# A helical minibinder against a Mesorhizobium winged helix-turn-helix regulator

The surface covered by the binder spans several helices and the C-terminal tail of a winged helix-turn-helix transcriptional regulator from unclassified Mesorhizobium. The 67-residue binder meets it through helix 1, helix 2 and the loop between them.

Target: MLPCRICGRSTVVALAEEDRSEKLPSYAASAAGLLAAMGNEKRLLSLFIMAKGEIRVRDLAFRVGLSQPALSQHLVMLRKFDLVAKRRERNTTFYSCTDRALKLIQLLERWVENDMLSDLNP

Starting design: GPAREAFEAAARVLRRLAKSPDAARLMFDDLSDLVLEELEGAPEEVRREARRTRREVRREFRARLDQ

In silico complex, binder last:
């Protein structure tokens, strides 16, 4: 005899397990952030541009070929992982790379110097 | 786990970015080394699992490049 019960798993228990066990340590969040940046060509291009200097959101969107709303979603993600920093001056918002992102960009620069990259379409 | 997903994501991105299979192999080693460096502060069990997983994904990635 094999009784089958389809209840008992409460949402509270599942949330408690996630809340307790899966808060990522800072080093795991760092690795996830680097790979999230690499998971989208527009995010990578955005980081490369921001590494060369601060830029306004409007100008960045134009250079990477995205609408401002689409770019803003990428920037929210990059900020979550501490890959970009935001600075406000008067009515203008500027973005730049953090030190964490600069390590990734140094890798990318080495790959460019060694002709290791295929053509990246904007 | 999270480490495996990170290395597999790296492999997928590098197939699109790399100019050649030789470049892809070198780029995977560079990127996966960076991921391991971000884990140096982790507990030993986590680091050991990450190194094992890196070897497994690296082997699988290189095998696909030979196809």
């Amino acid at each position: 005899m094999l009784p089958c019960r389809i209840c008992g798993r409460s949402t509270v228990v599942a949330l408690a397990e996630e809340d307790r066990s899966e808060k990522l340590p800072s080093y795991a969040a760092s690795a996830a952030g680097l790979l999230a940046a690499m998971g989208n060509e527009k995010r990578l291009l955005s980081l490369f541009i921001m590494a060369k200097g601060e830029i306004r959101v409007r100008d960045l969107a134009f250079r990477v070929g995205l609408s401002q709303p689409a770019l803003s979603q990428h920037l929210v993600m990059l900020r979550k992982f501490d890959l970009v920093a935001k600075r406000r001056e008067r009515n203008t918002t500027f973005y730049s790379c953090t030190d964490r992102a600069l390590k990734l960009i140094q890798l990318l620069e080495r790959w460019v110097e060694n002709d290791m990259l295929s053509d990246l379409n904007p | 786990g999270p480490a495996r997903e990170a290395f597999e994501a790296a492999a997928r991105v590098l197939r699109r970015l790399a100019k050649s299979p030789d470049a892809a192999r070198l780029m995977f080693d560079d990127l996966s080394d960076l991921v391991l460096e971000e884990l140096e502060g982790a507990p030993e069990e986590v680091r050991r699992e990450a190194r094992r997983t890196r070897r497994e994904v690296r082997r699988e990635f290189r095998a696909r490049l030979d196809q």

Every structure and outcome reflects a computational prediction of the interface, not an experiment. Each step mutates the parent sequence, meaning the best design so far, and mutations carry forward only where stated. Residues belong to the binder unless marked as the target's.

## The target's tail and neighboring helices

Step 1 puts serine in place of Ala10, glutamine in place of Leu17, isoleucine in place of Lys19 and leucine in place of Glu38. Ala10 grazes target Leu35, while the others contact target Leu120, Asp115 and Ala31, respectively. The set is predicted to be damaging. Leu38 reaches target Leu34 and Arg100, but losing the Lys19 salt bridge and Leu17 packing may outweigh this.

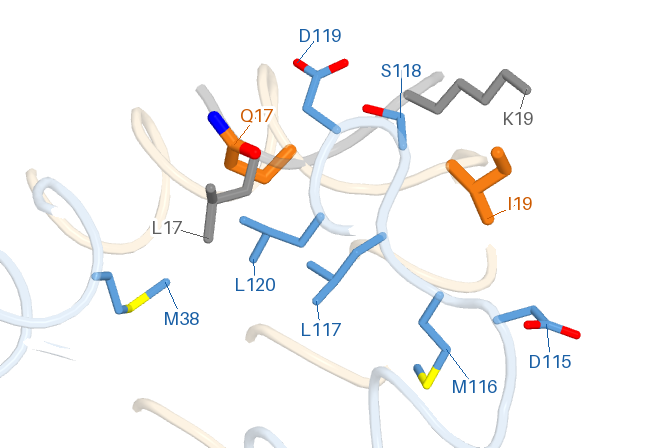
Gln17 and Ile19 near target Asp115 to Leu120, with old side chains gray, new ones orange and target residues blue. In every panel, a dashed line is a polar contact in that particular model; the text goes by what most predictions agree on, which may be fewer bonds.

Step 2 places valine in place of Ala6, lysine in place of Arg16, histidine in place of Asp30 and phenylalanine in place of Leu39. The originals contact target Leu35, Glu41, Arg110 and Tyr27, respectively. These mutations are predicted to be tolerated, without gain. His30 loses the salt bridge but still hydrogen-bonds to target Trp111, and new Ala10 packing on target Leu35 may compensate.

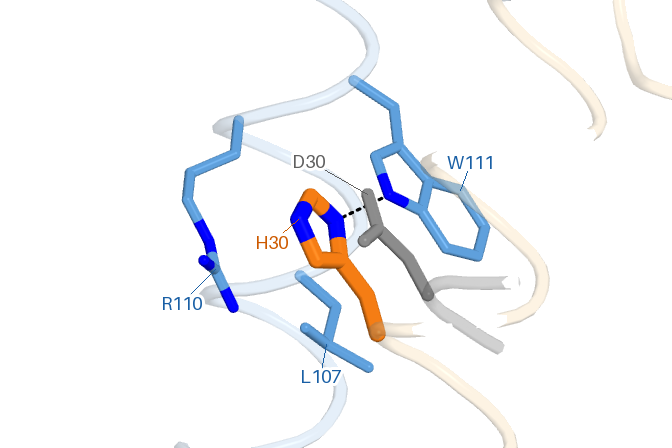
His30 beside target Leu107, Arg110 and Trp111.

Step 3 tries lysine in place of Arg16, tyrosine in place of both Asp30 and Leu31, and alanine in place of Gly41. Asp30 and Leu31 both lie against target Trp111. The predicted effect is severely damaging, with no reliable placement of the binder. Two large rings may crowd the tryptophan.

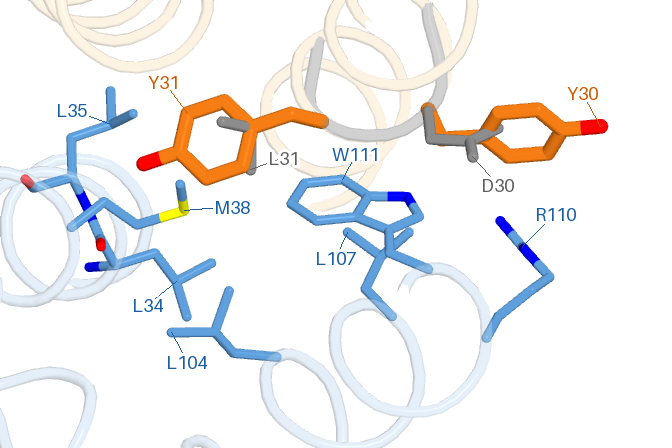
Tyr30 and Tyr31 with target Met38, Leu107 and Trp111.

Step 4 combines leucine in place of Arg16, valine in place of both Ala23 and Leu39, and arginine in place of Ala42. The first three positions touch target Glu41, Met116 and Tyr27, respectively. This is predicted to be damaging. Arg42 gains a hydrogen bond to target Lys23, but position 16 loses its packing and its backbone bond to target Ser118, possibly the greater cost.

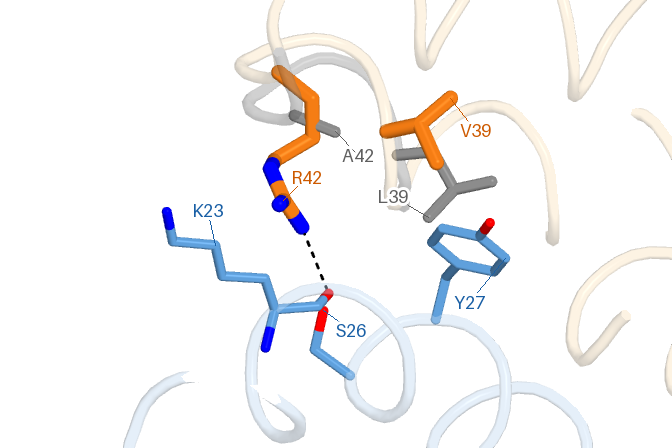
Arg42 and Val39 near target Lys23 and Tyr27.

Step 5 introduces tyrosine in place of Val13, histidine in place of Arg16, leucine in place of Ala23 and phenylalanine in place of Val35. Val13 skims target Met38, and Val35 rests on target Leu35. The combination is predicted to be tolerated. Tyr13 takes over contact with target Leu35 as Phe35 moves to target Ala31, suggesting an even exchange.

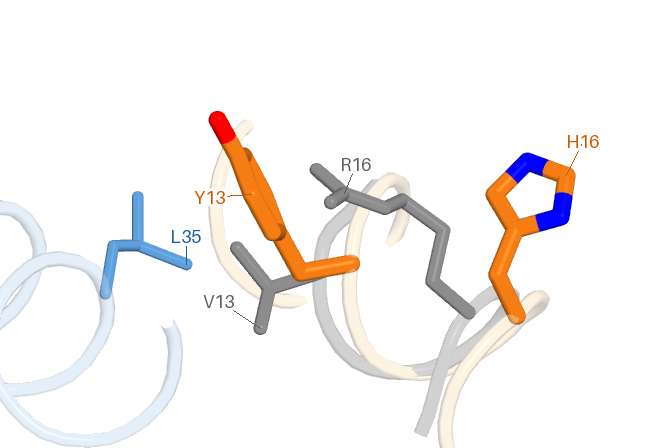
Tyr13 and His16 with target Leu35.

Step 6 puts leucine in place of Ala18, which brushes target Met116 and Ser118, and methionine in place of Leu39, which meets target Tyr27. The pair is predicted to be strongly damaging, and no dependable complex emerges. The loop may lack room for leucine beside the target's tail.

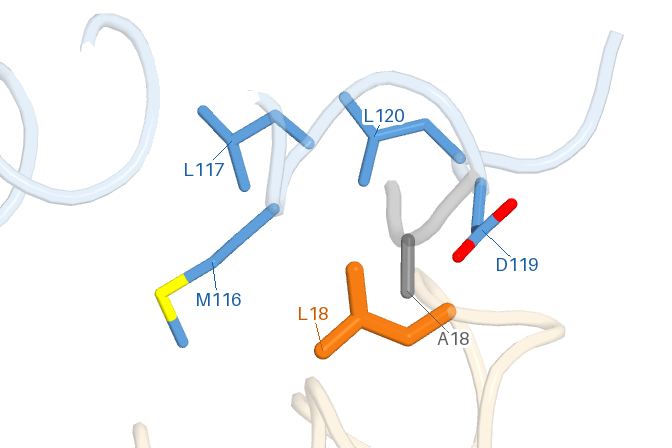
Leu18 near target Met116, Leu117 and Leu120.

Step 7 has arginine in place of Leu14, leucine in place of Arg16, methionine in place of Ala18 and glutamine in place of Leu26. Leu14 originally touches target Trp111, and Leu26 target Met116. A severely damaging effect is predicted, leaving the binding mode uncertain. Polar groups at two hydrophobic contacts, or bulk at position 18, could be responsible.

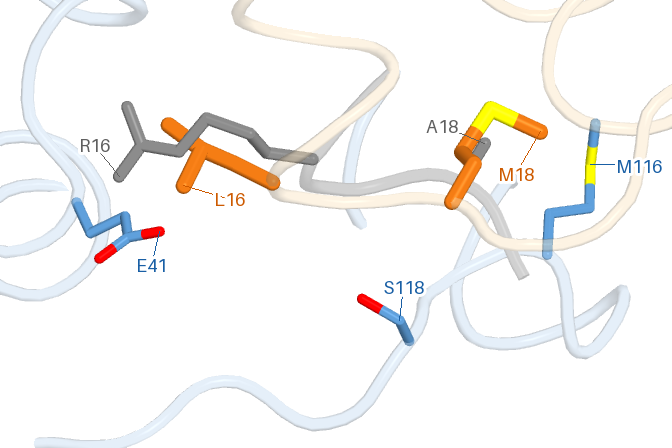
Leu16 and Met18 with target Glu41, Met116 and Ser118.

## The face along helix 2

Step 8 tests arginine in place of Met27, tyrosine in place of Leu39, serine in place of Gly41 and glycine in place of Ala42. Met27 nestles among target Trp111, Met116 and Leu117. The variant is predicted to be highly damaging and cannot be placed reliably. Burying a charge in this nonpolar cluster is a plausible cause.

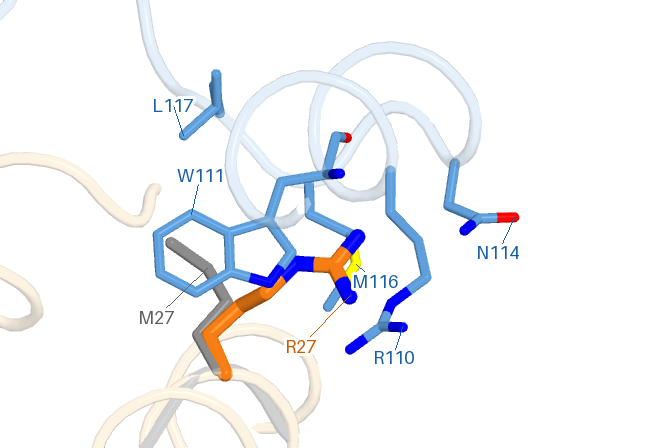
Arg27 among target Trp111, Met116 and Leu117.

Step 9 brings valine in place of Arg16, proline in place of Leu31, threonine in place of Leu34 and tyrosine in place of Glu38. The two leucines cover a patch including target Met38, Leu104, Leu107 and Trp111. The outcome is predicted to be severely damaging. No trustworthy contacts remain to inspect, but proline probably disrupts helix 2, and threonine offers less nonpolar surface.

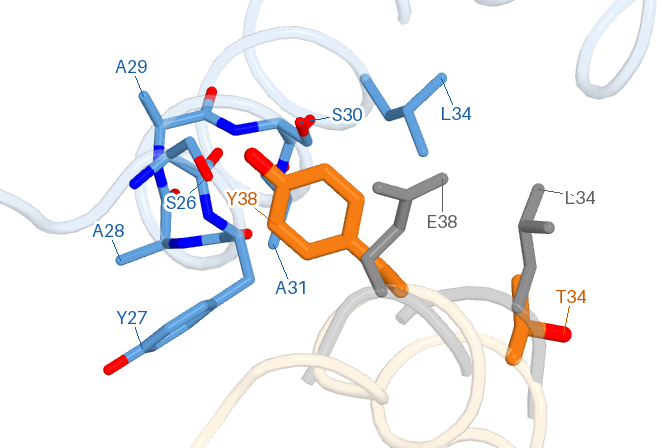
Tyr38 and Thr34 near target Ser30, Ala31 and Leu34.

Step 10 pairs methionine in place of Leu17 with lysine in place of Val35. The originals touch target Leu120 and Leu35, respectively. Together the mutations are predicted to be strongly damaging, with no convincing complex. A charge facing the target's leucine may explain this, although neither mutation is isolated.

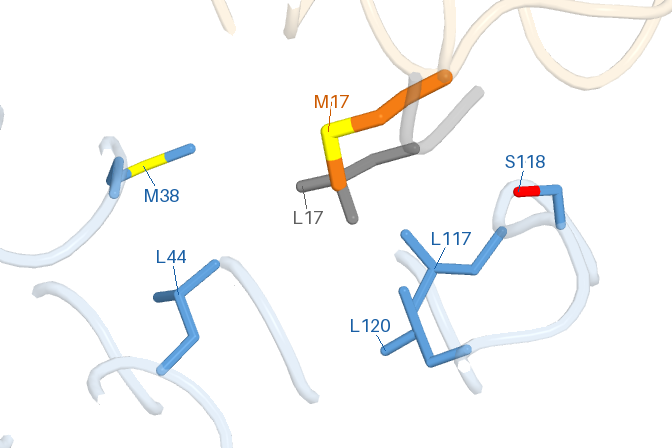
Met17 with target Met38, Leu117 and Leu120.

Step 11 uses arginine in place of Ala10, lysine in place of Leu34, glutamine in place of Leu39 and threonine in place of Ala42. Binder Leu34 contacts target Leu34, Leu104 and Leu107, while Leu39 covers target Tyr27. This set is predicted to be highly damaging. The binder's position becomes uncertain, presumably because polar side chains suit these hydrophobic partners poorly.

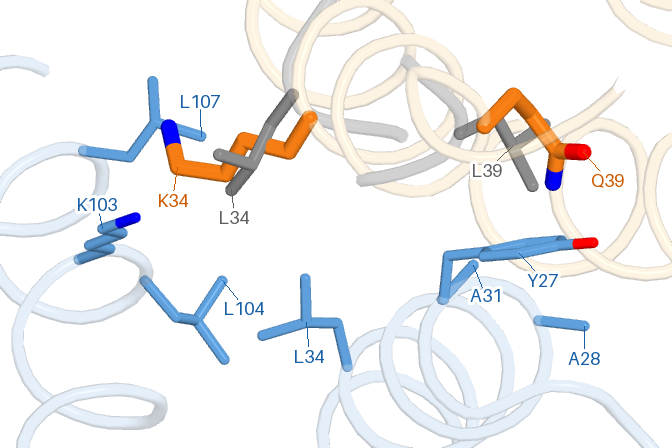
Lys34 and Gln39 near target Tyr27, Leu104 and Leu107.

## The target helix from Tyr27 to Gly39 and its surroundings

Step 12 puts glutamine in place of Val13, isoleucine in place of Val35, lysine in place of Glu40 and glutamate in place of Ala42. Val13 grazes target Met38 and Gly39, Val35 touches target Leu35, and the others lack steady contacts. The set is predicted to be advantageous and enters the parent sequence. Gln13 meets target Leu35, Ile35 target Ala31, and Pro2 target Tyr27. Step 5 shows a similar exchange without benefit, so contacts do not fully explain the gain.

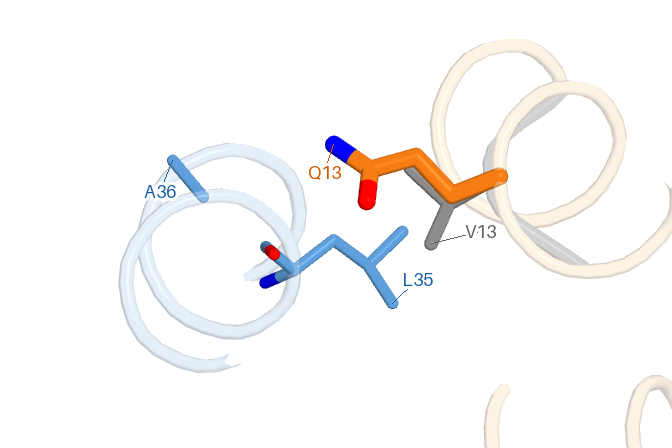
Gln13 beside target Leu35 and Ala36.

Step 13 tries arginine in place of Ala23 and leucine in place of Met27. Both originals touch target Met116, and Met27 also touches target Trp111. The predicted effect is severely damaging, without a reliable binding mode. Charge beside the target's methionine, or leucine's branched shape, may spoil the fit.

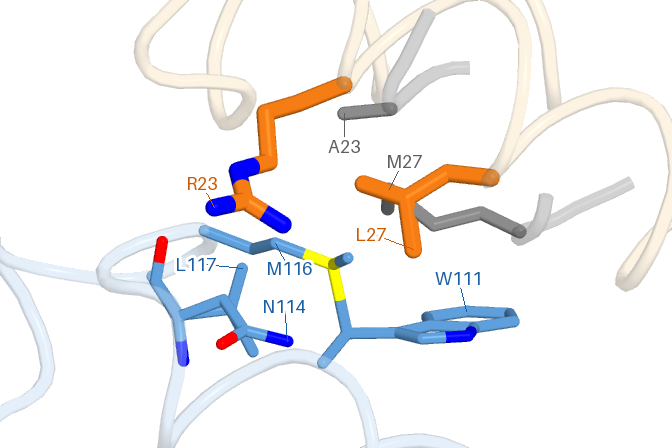
Leu27 and Arg23 near target Trp111 and Met116.

Step 14 introduces valine in place of Ala6, now against target Ala28, and methionine in place of Leu17, whose backbone bonds to target Ser118. The pair is predicted to be advantageous, and both mutations join the parent sequence. Val6 adds contact with target Ala31, while Met17 keeps the backbone bonds and reaches target Met38 and Leu117. Fuller packing probably helps, and the result points toward Lys35 as the problem in step 10.

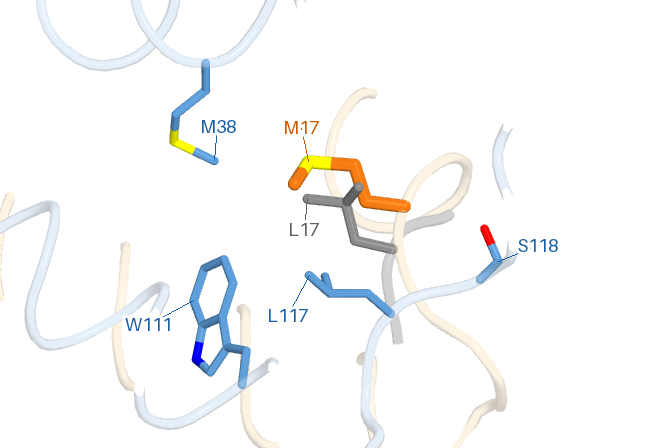
Met17 with target Met38, Leu117 and Ser118.

## The central patch and its rim

Step 15 combines phenylalanine in place of Met27, isoleucine in place of Leu31, valine in place of Leu34 and leucine in place of Glu38. The first two originals touch target Trp111, Leu34 covers the target's leucines, and Glu38 now forms a salt bridge with target Arg100. The changes are predicted to be tolerated. Phe27 and Ile31 keep the same partners, perhaps cushioning the lost bridge and Val34's faint contact.

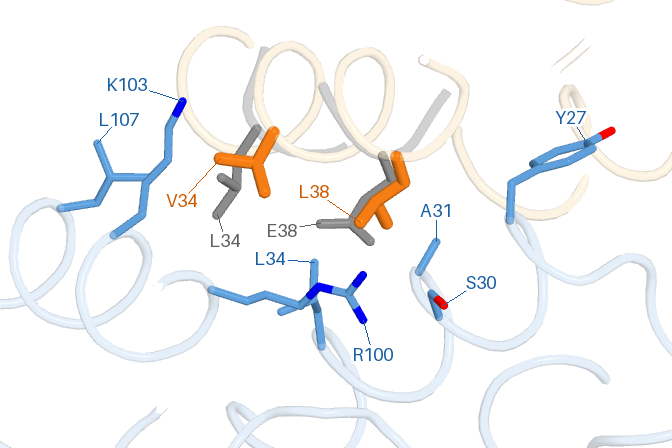
Leu38 and Val34 near target Ala31, Arg100 and Leu107.

Step 16 puts phenylalanine in place of Leu34, on the target's leucines, and aspartate in place of Glu38, which contacts target Ser30, Leu34 and Arg100. This is predicted to be damaging. Asp38 keeps the polar bonds but no longer reaches target Leu34. Phe34 retains its partners, though its bulk may displace helix 1, where Glu5 and Ala10 lose contacts.

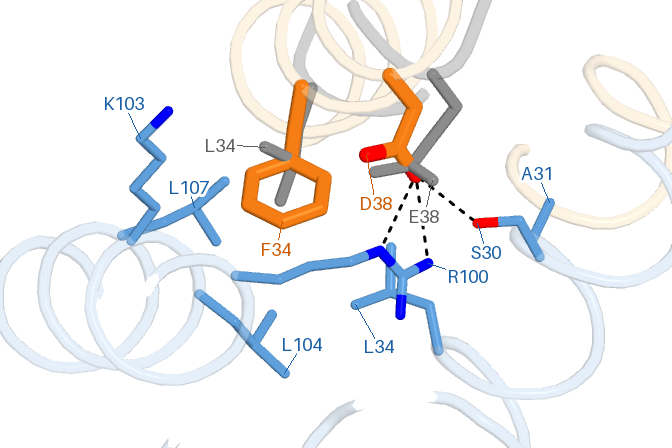
Phe34 and Asp38 with target Ser30, Leu34 and Arg100.

Step 17 tests alanine in place of Pro2 and valine in place of Leu26, which touch target Pro25 and Met116, respectively. The pair is predicted to be tolerated. Both contacts persist, suggesting that smaller side chains suffice.

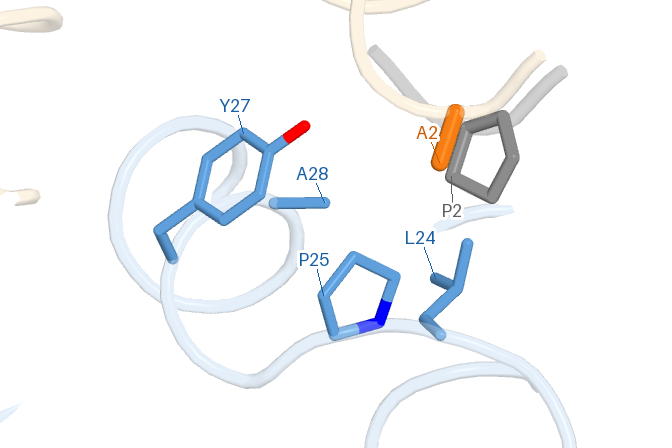
Ala2 near target Leu24 and Pro25.

Step 18 again has alanine in place of Pro2, with glutamate in place of Arg12, which skims target Gly8 and Ser10. The change is predicted to be tolerated, bringing no improvement. Glu12 only brushes target Cys7, so its charge probably matters little.

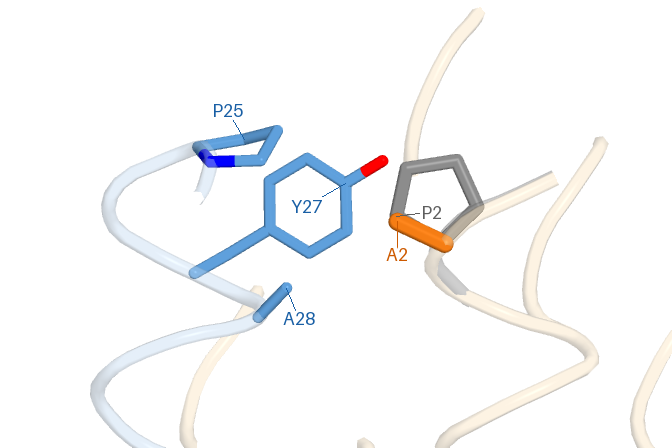
Ala2 with target Pro25, Tyr27 and Ala28.

Step 19 puts leucine in place of Ala9, which grazes target Ser10, Val13 and Leu35, and phenylalanine in place of Leu34, on the target's leucines. A strongly damaging effect is predicted. Leu9 meets target Leu35, but Phe34 loses target Leu107 and Gln13 loses target Met38. Added bulk on both helices may pry the interface apart.

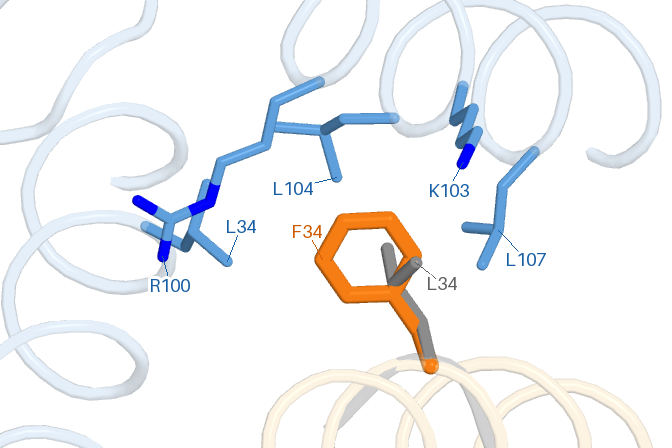
Phe34 among target Leu34, Lys103, Leu104 and Leu107.

## The whole interface

The best design comes from step 14 and carries Val6, Gln13, Met17, Ile35, Lys40 and Glu42. It is predicted to be far better than the start, with a confidently modelled interface.

Final design: GPAREVFEAAARQLRRMAKSPDAARLMFDDLSDLILEELKGEPEEVRREARRTRREVRREFRARLDQ

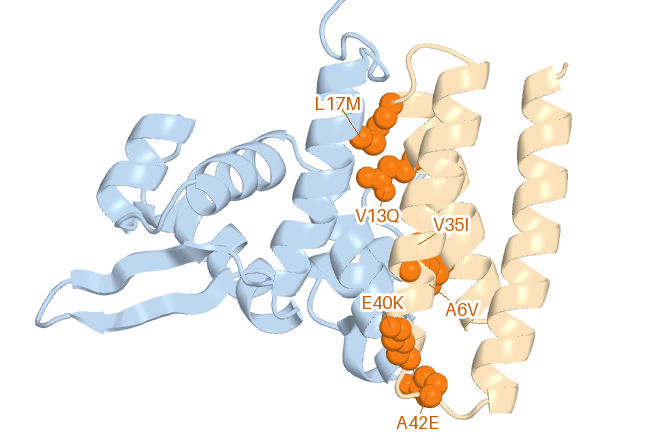
The final complex, with the target pale blue, the binder pale orange and side chains that differ from the start as orange spheres.

The predictions favor a hydrophobic center, with Leu14, Met27 and Leu31 around target Trp111, Met17 against target Met38 and Leu117, and Leu34 on the target's leucines. Nonpolar Val6, Ile35 and Leu39 extend it toward target Ala31 and Tyr27.

At the edges, they favor complementary charges, pairing Lys19 with target Asp115, Asp30 with target Arg110, and Glu38 with target Arg100, although the last two bridges appear dispensable. Gln13 bonds to the backbone of target Leu35 and Met38, and the backbone at positions 16, 17 and 19 holds the target's tail.

The predictions disfavor positive charge at positions 14, 23, 27, 34 and 35, bulk at 9 and 18, phenylalanine at 34, and proline or tyrosine at 31. Because every step combines mutations, these single-position preferences remain inferences.